Mutating a minibinder against the GATOR2 complex protein WDR24

The target is WDR24, with this sequence: MAKAATAPTGGGTMFCSLDAPVNAISMCRDGDQVAVAGRNIFKIYGIEENGLTERCNLRCGRKPSLSLSCSDVAWHPLDEALLATAATNGAVVTWNLGKASRNKQEQLYMEHKRTVNRVAFHPAEIALLLSGSQDGFMKCFDLRRKESVCTFSGRRAETQPLPPP

The starting minibinder, our first template, is: MKWAISRRRGNVTAVGVNESGMIVVFPFSPSDILRLKAASEEEIEEFLDAIDEELKEFGMSAEERREFRRELRRDLDELRR

All structures and binding effects below are predicted by computation, and none has been measured.

Q: F28, in the binder's third strand, rests against target T9. Would F28L be a step backward?

A: Yes, predicted binding worsens, and the template stays. The mutant has no reliably modelled position on the target, so contacts cannot explain the loss.

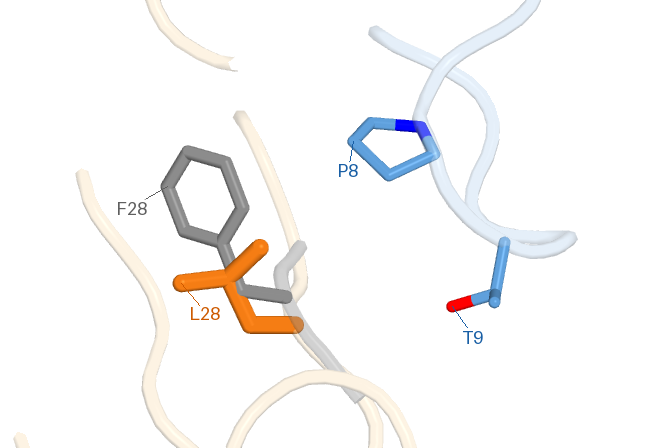
F28L near target P8 and T9, with the old side chain gray, the new one orange and target residues blue. Only one of the repeated predictions is pictured each time, with dashes for its possible hydrogen bonds; only those that persist from model to model count as bonds in the text.

Q: Binder I23, in the third strand, forms a backbone hydrogen bond with target C16 and packs against target L18 and L52. Binder R74, in the third helix, has no lasting target contact. After I23Y+R74L, does predicted binding go down?

A: Yes, it goes down, and no dependable binding arrangement emerges. Tyrosine may be too bulky for its hydrophobic surroundings, but this pair cannot separate the two mutations.

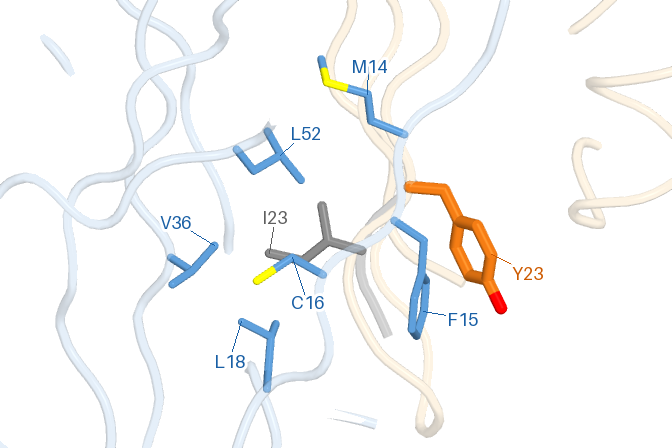
I23Y among target C16, L18, V36 and L52.

Q: Binder F28 touches target T9, and binder E54, in the second helix, hydrogen-bonds to target T13. Does F28M+E54R show enhanced predicted affinity over the template?

A: No, it is comparable, and neither mutation is kept. M28 makes no persistent contact and R54 only grazes target T13, which suggests that neither original interaction is indispensable.

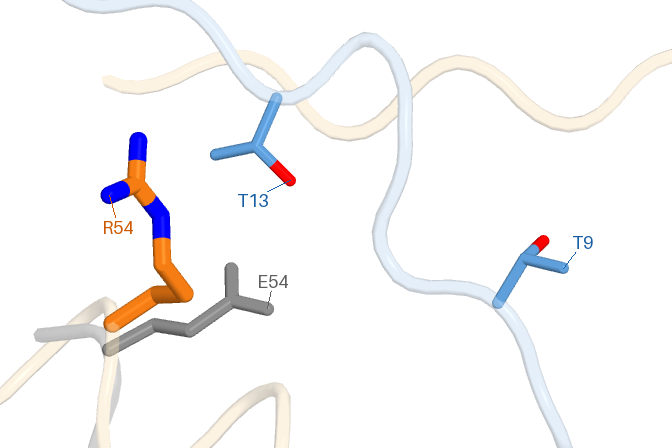
E54R with target T9 and T13.

Q: F28H replaces the binder's phenyl ring beside target T9 with a smaller, more polar ring. How would you characterise the effect?

A: Unfavourable: predicted binding suffers, and the mutant cannot be placed on the target with confidence. An aromatic ring alone seems insufficient to stand in for phenylalanine.

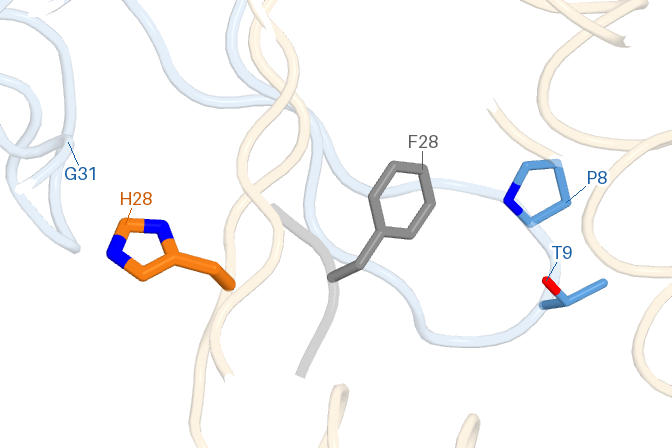
F28H with target P8, T9 and G31.

Q: In the binder's third strand, P27 lies against target G12 and F28 against target T9. Is P27Q+F28L expected to increase affinity?

A: No; little change is expected, and the template stays. Q27 forms a backbone hydrogen bond with target G12 and packs against G12 and M14, while L28 just brushes target T9. Glutamine has the backbone NH that proline lacks, and extra backbone pairing may offset the cost seen with F28L alone.

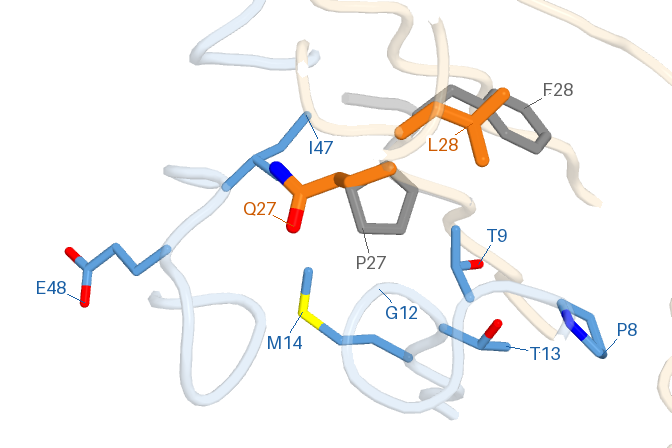
P27Q+F28L beside target T9, G12 and M14.

Q: Binder V17, in the second strand, sits against target V22 and I25, while binder R35, in the first helix, has no regular target partner. If we make V17I+R35H, do we lose affinity?

A: Yes, predicted affinity falls, and the binding arrangement becomes uncertain. The larger isoleucine might crowd a snug site, although R35H could equally be responsible.

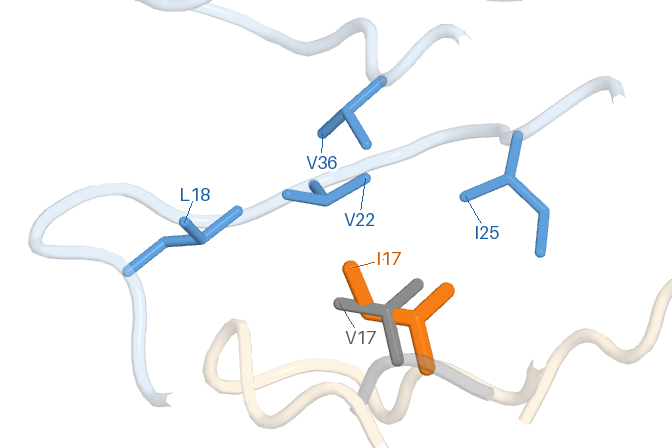
V17I among target L18, V22, I25 and V36.

Q: F58, in the binder's second helix, leans on target F15. Would F58A set this binder back?

A: No, the prediction is more like standing still, and the template is unchanged. Alanine still touches target F15, though binder V25 loses its packing with target M14 and binder E54 its hydrogen bond to target T13. A large ring appears optional here.

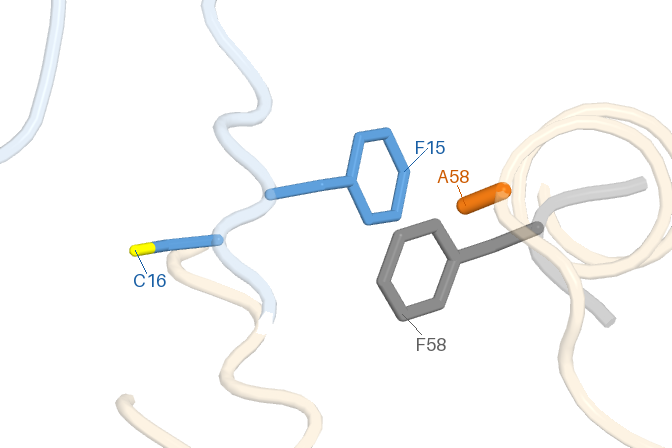
F58A beside target F15 and C16.

Q: Binder F58 contacts target F15, whereas binder E71, in the third helix, has no stable target contact. Does predicted binding drop after F58Y+E71K?

A: No, it stays level, and neither mutation is adopted. Y58 still meets target F15 and K71 gains no partner, so the interface probably changes little.

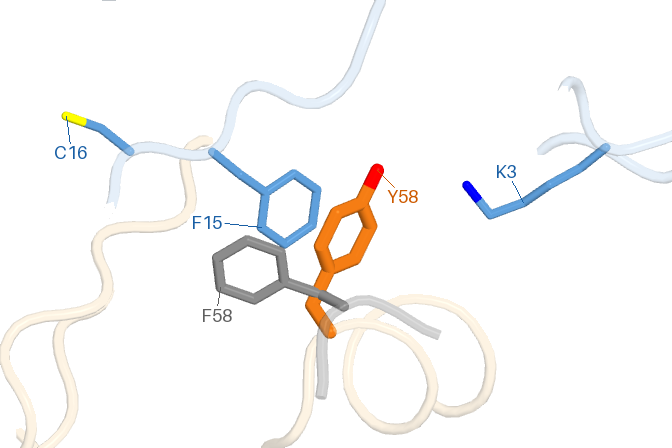
F58Y with target K3, F15 and C16.

Q: Binder I23 pairs with the backbone of target C16 and tucks against target L18 and L52. Does I23Y alone enhance predicted affinity over the template?

A: No, it is diminished, again without a trustworthy placement on the target. This shows that tyrosine is unfavourable even without R74L. Its long, rigid ring and polar hydroxyl probably fit poorly between the target's leucines.

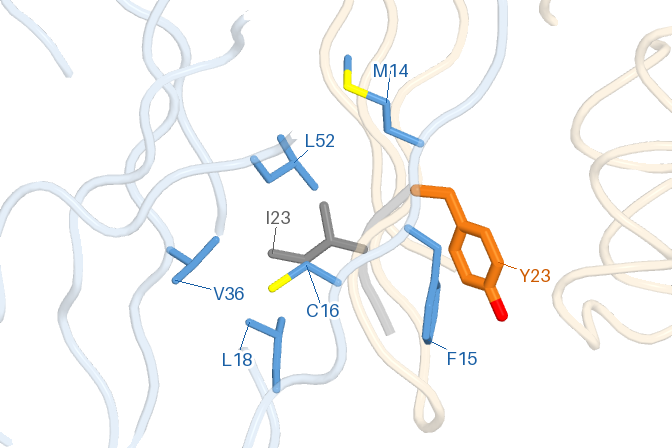
I23Y with target M14, C16, L18 and L52.

Q: F47, in the binder's second helix, makes no consistent contact with the target. How would you characterise the effect of F47Y?

A: Strongly favourable: predicted binding improves greatly, and this mutant becomes the template. Y47 packs against target T9, and binder E19 gains a backbone hydrogen bond with target V22. Binder E54 trades its hydrogen bond to target T13 for packing against target F15. The added hydroxyl may suit the partly polar surroundings of T9 and help the binder settle differently, but no hydrogen bond from Y47 to the target is seen, and the size of the gain is only partly explained.

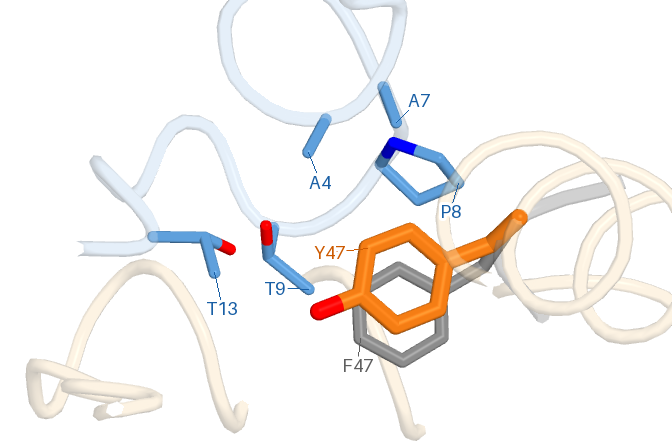
F47Y near target A7, P8, T9 and T13, with the old binder laid onto the new pose.

Q: In this template, binder L36, in the first helix, has no lasting target contact, and binder F58 touches target F15, C16 and S17. Is L36I+F58H expected to increase affinity?

A: Yes, an increase is expected, and both mutations join the template. I36 reaches target P8, while H58 touches only target F15. Binder M22 now packs against target F15 and S17, and binder I23 against target Y45, although the backbone bond from binder E19 is lost. Isoleucine may fit the nonpolar proline ring, and the smaller histidine may leave room for M22, but neither mutation can be credited alone.

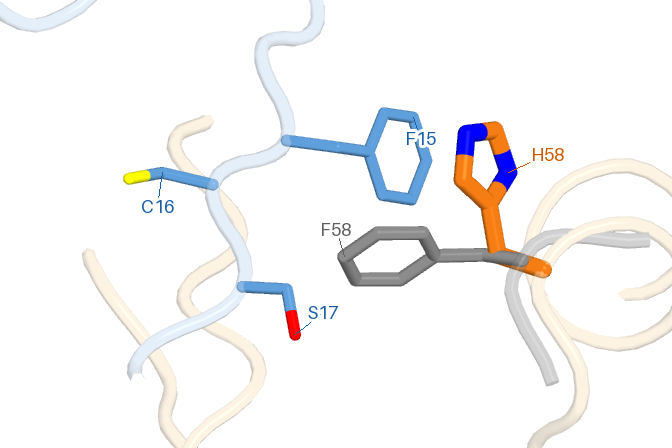
F58H beside target F15, C16 and S17.

Q: The binder's own T13, in its second strand, rests on target M27. If we make T13V, do we lose affinity?

A: No, predicted affinity is kept, but without a gain the template stays. Valine resembles threonine in shape and still meets target M27, so the hydroxyl seems unimportant here.

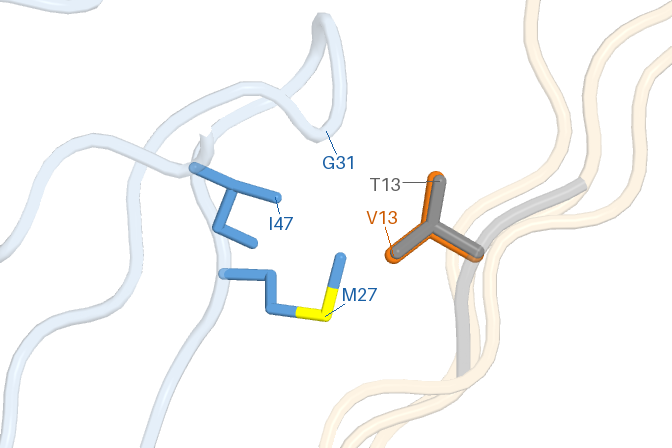
T13V with target M27, G31 and I47.

Q: Binder A4, in the first strand, touches target I25 and M27. Binder I23 bonds to the backbone of target C16 and contacts target L18, Y45 and L52. Would A4I+I23L be a step backward?

A: No, it is a predicted step forward, and this mutant becomes the template. I4 covers target I25, S26 and M27. L23 keeps the backbone bond and now packs against target C16, L18 and V36. Contacts from binder F28 to target P8 and from binder E43 to target T6 disappear. Fuller hydrophobic packing at position 4, a better-fitting shape at position 23, or both could explain the gain.

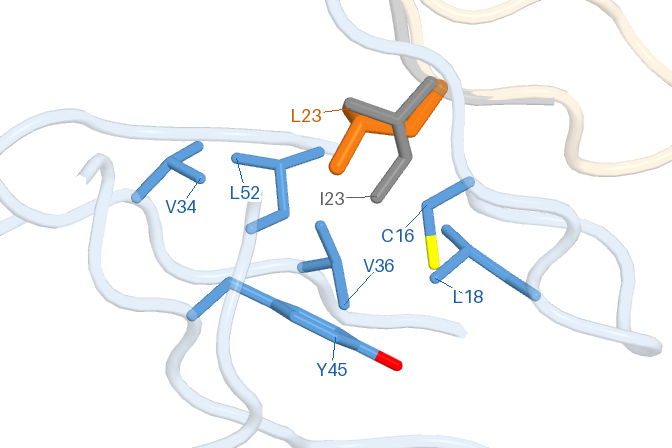
I23L among target C16, L18, V36, Y45 and L52.

Q: Binder T13 now only skims target M27, G31 and I47, and binder P27 still lies against target G12. After T13V+P27N, does predicted binding go down?

A: Yes, it goes down sharply, and both mutations are dropped. V13 packs against target M27, but N27 leaves target G12 and makes only glancing contact with target M14 and I47. Binder R8 loses its salt bridge to target D30, and binder Y47 its contact with target T9. Since T13V was neutral on the previous template, P27N is the likelier cause, though it is not tested alone. Glutamine was tolerated here alongside F28L, so losing contact with G12 may matter more than losing proline itself.

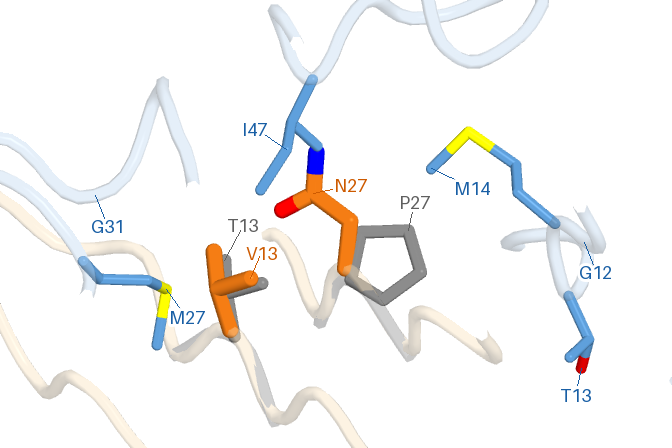
T13V+P27N with target G12, M14, M27 and I47.

Q: A62, in the binder's third helix, has no persistent target contact. Does A62E show enhanced predicted affinity over the template?

A: No, it is comparable, and the template stays. Binder R8 gains a contact with target R29, but E62 itself finds no partner, probably lying too far from the interface to matter.

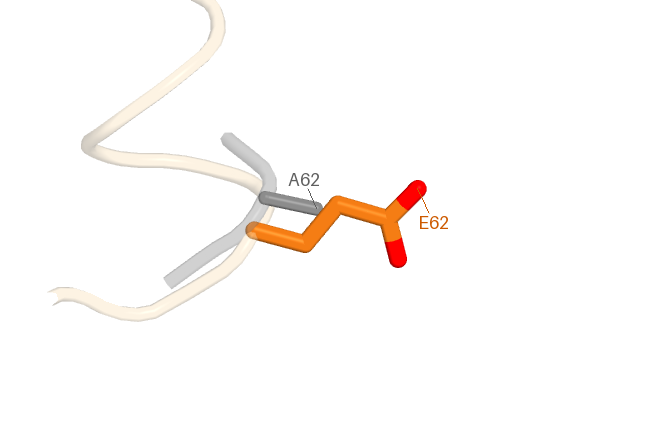
A62E, with no target residue close enough to be drawn.

Q: V24, in the binder's third strand, lies against target F15. How would you characterise the effect of V24T?

A: Unfavourable: predicted binding suffers, and valine is retained. T24 still touches target F15, but binder Y47 loses its contact with target T9, which binder R35 now meets. Threonine has nearly the same shape as valine, so the likely cost is a polar hydroxyl placed against a hydrophobic ring.

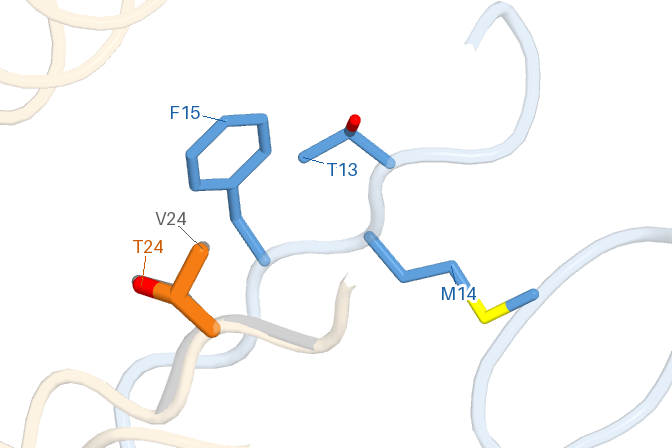
V24T beside target T13, M14 and F15.

The best design overall carries A4I+I23L+L36I+F47Y+F58H. It is predicted to bind far better than the starting design, and its interface is modelled with confidence.

Its sequence is: MKWIISRRRGNVTAVGVNESGMLVVFPFSPSDILRIKAASEEEIEEYLDAIDEELKEHGMSAEERREFRRELRRDLDELRR

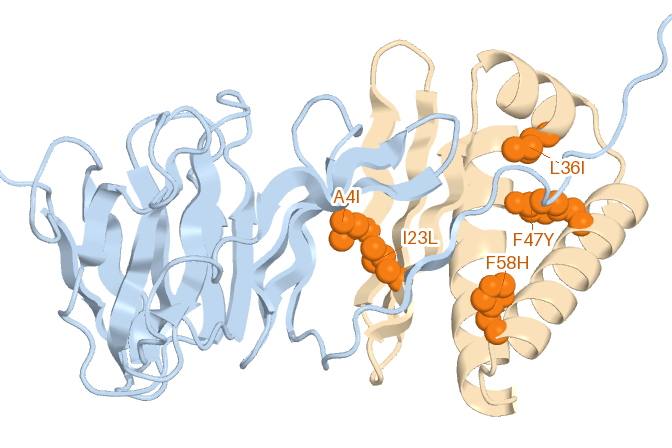
The final complex, with the target pale blue, the binder pale orange and the side chains that differ from the start as orange spheres.

The predictions favour a binder whose third strand pairs with a target strand, through backbone hydrogen bonds from binder G21, L23 and V25 to target L18, C16 and M14 respectively. Binder position 23 suits a branched aliphatic side chain, leucine or isoleucine. Target F15 is surrounded by binder M22, V24, E54, L55 and H58. Of these, position 24 prefers nonpolar valine, while position 58 accepts quite different side chains.

The favoured design also covers the target's hydrophobic V22, I25 and M27 with aliphatic residues at binder positions 4, 15 and 17, and binder R8 adds a salt bridge to target D30. Along the target's loop, binder I36 meets P8, binder P27 meets G12, and binder Y47, the clearest single gain, meets P8 and T9.

The predictions argue against tyrosine at binder position 23, threonine at 24, and leucine or histidine as lone changes at 28. They also disfavour V17I+R35H and especially T13V+P27N. Changing the charge at binder positions 62 or 71, which lie outside the interface, brings no predicted benefit in the mutants tried.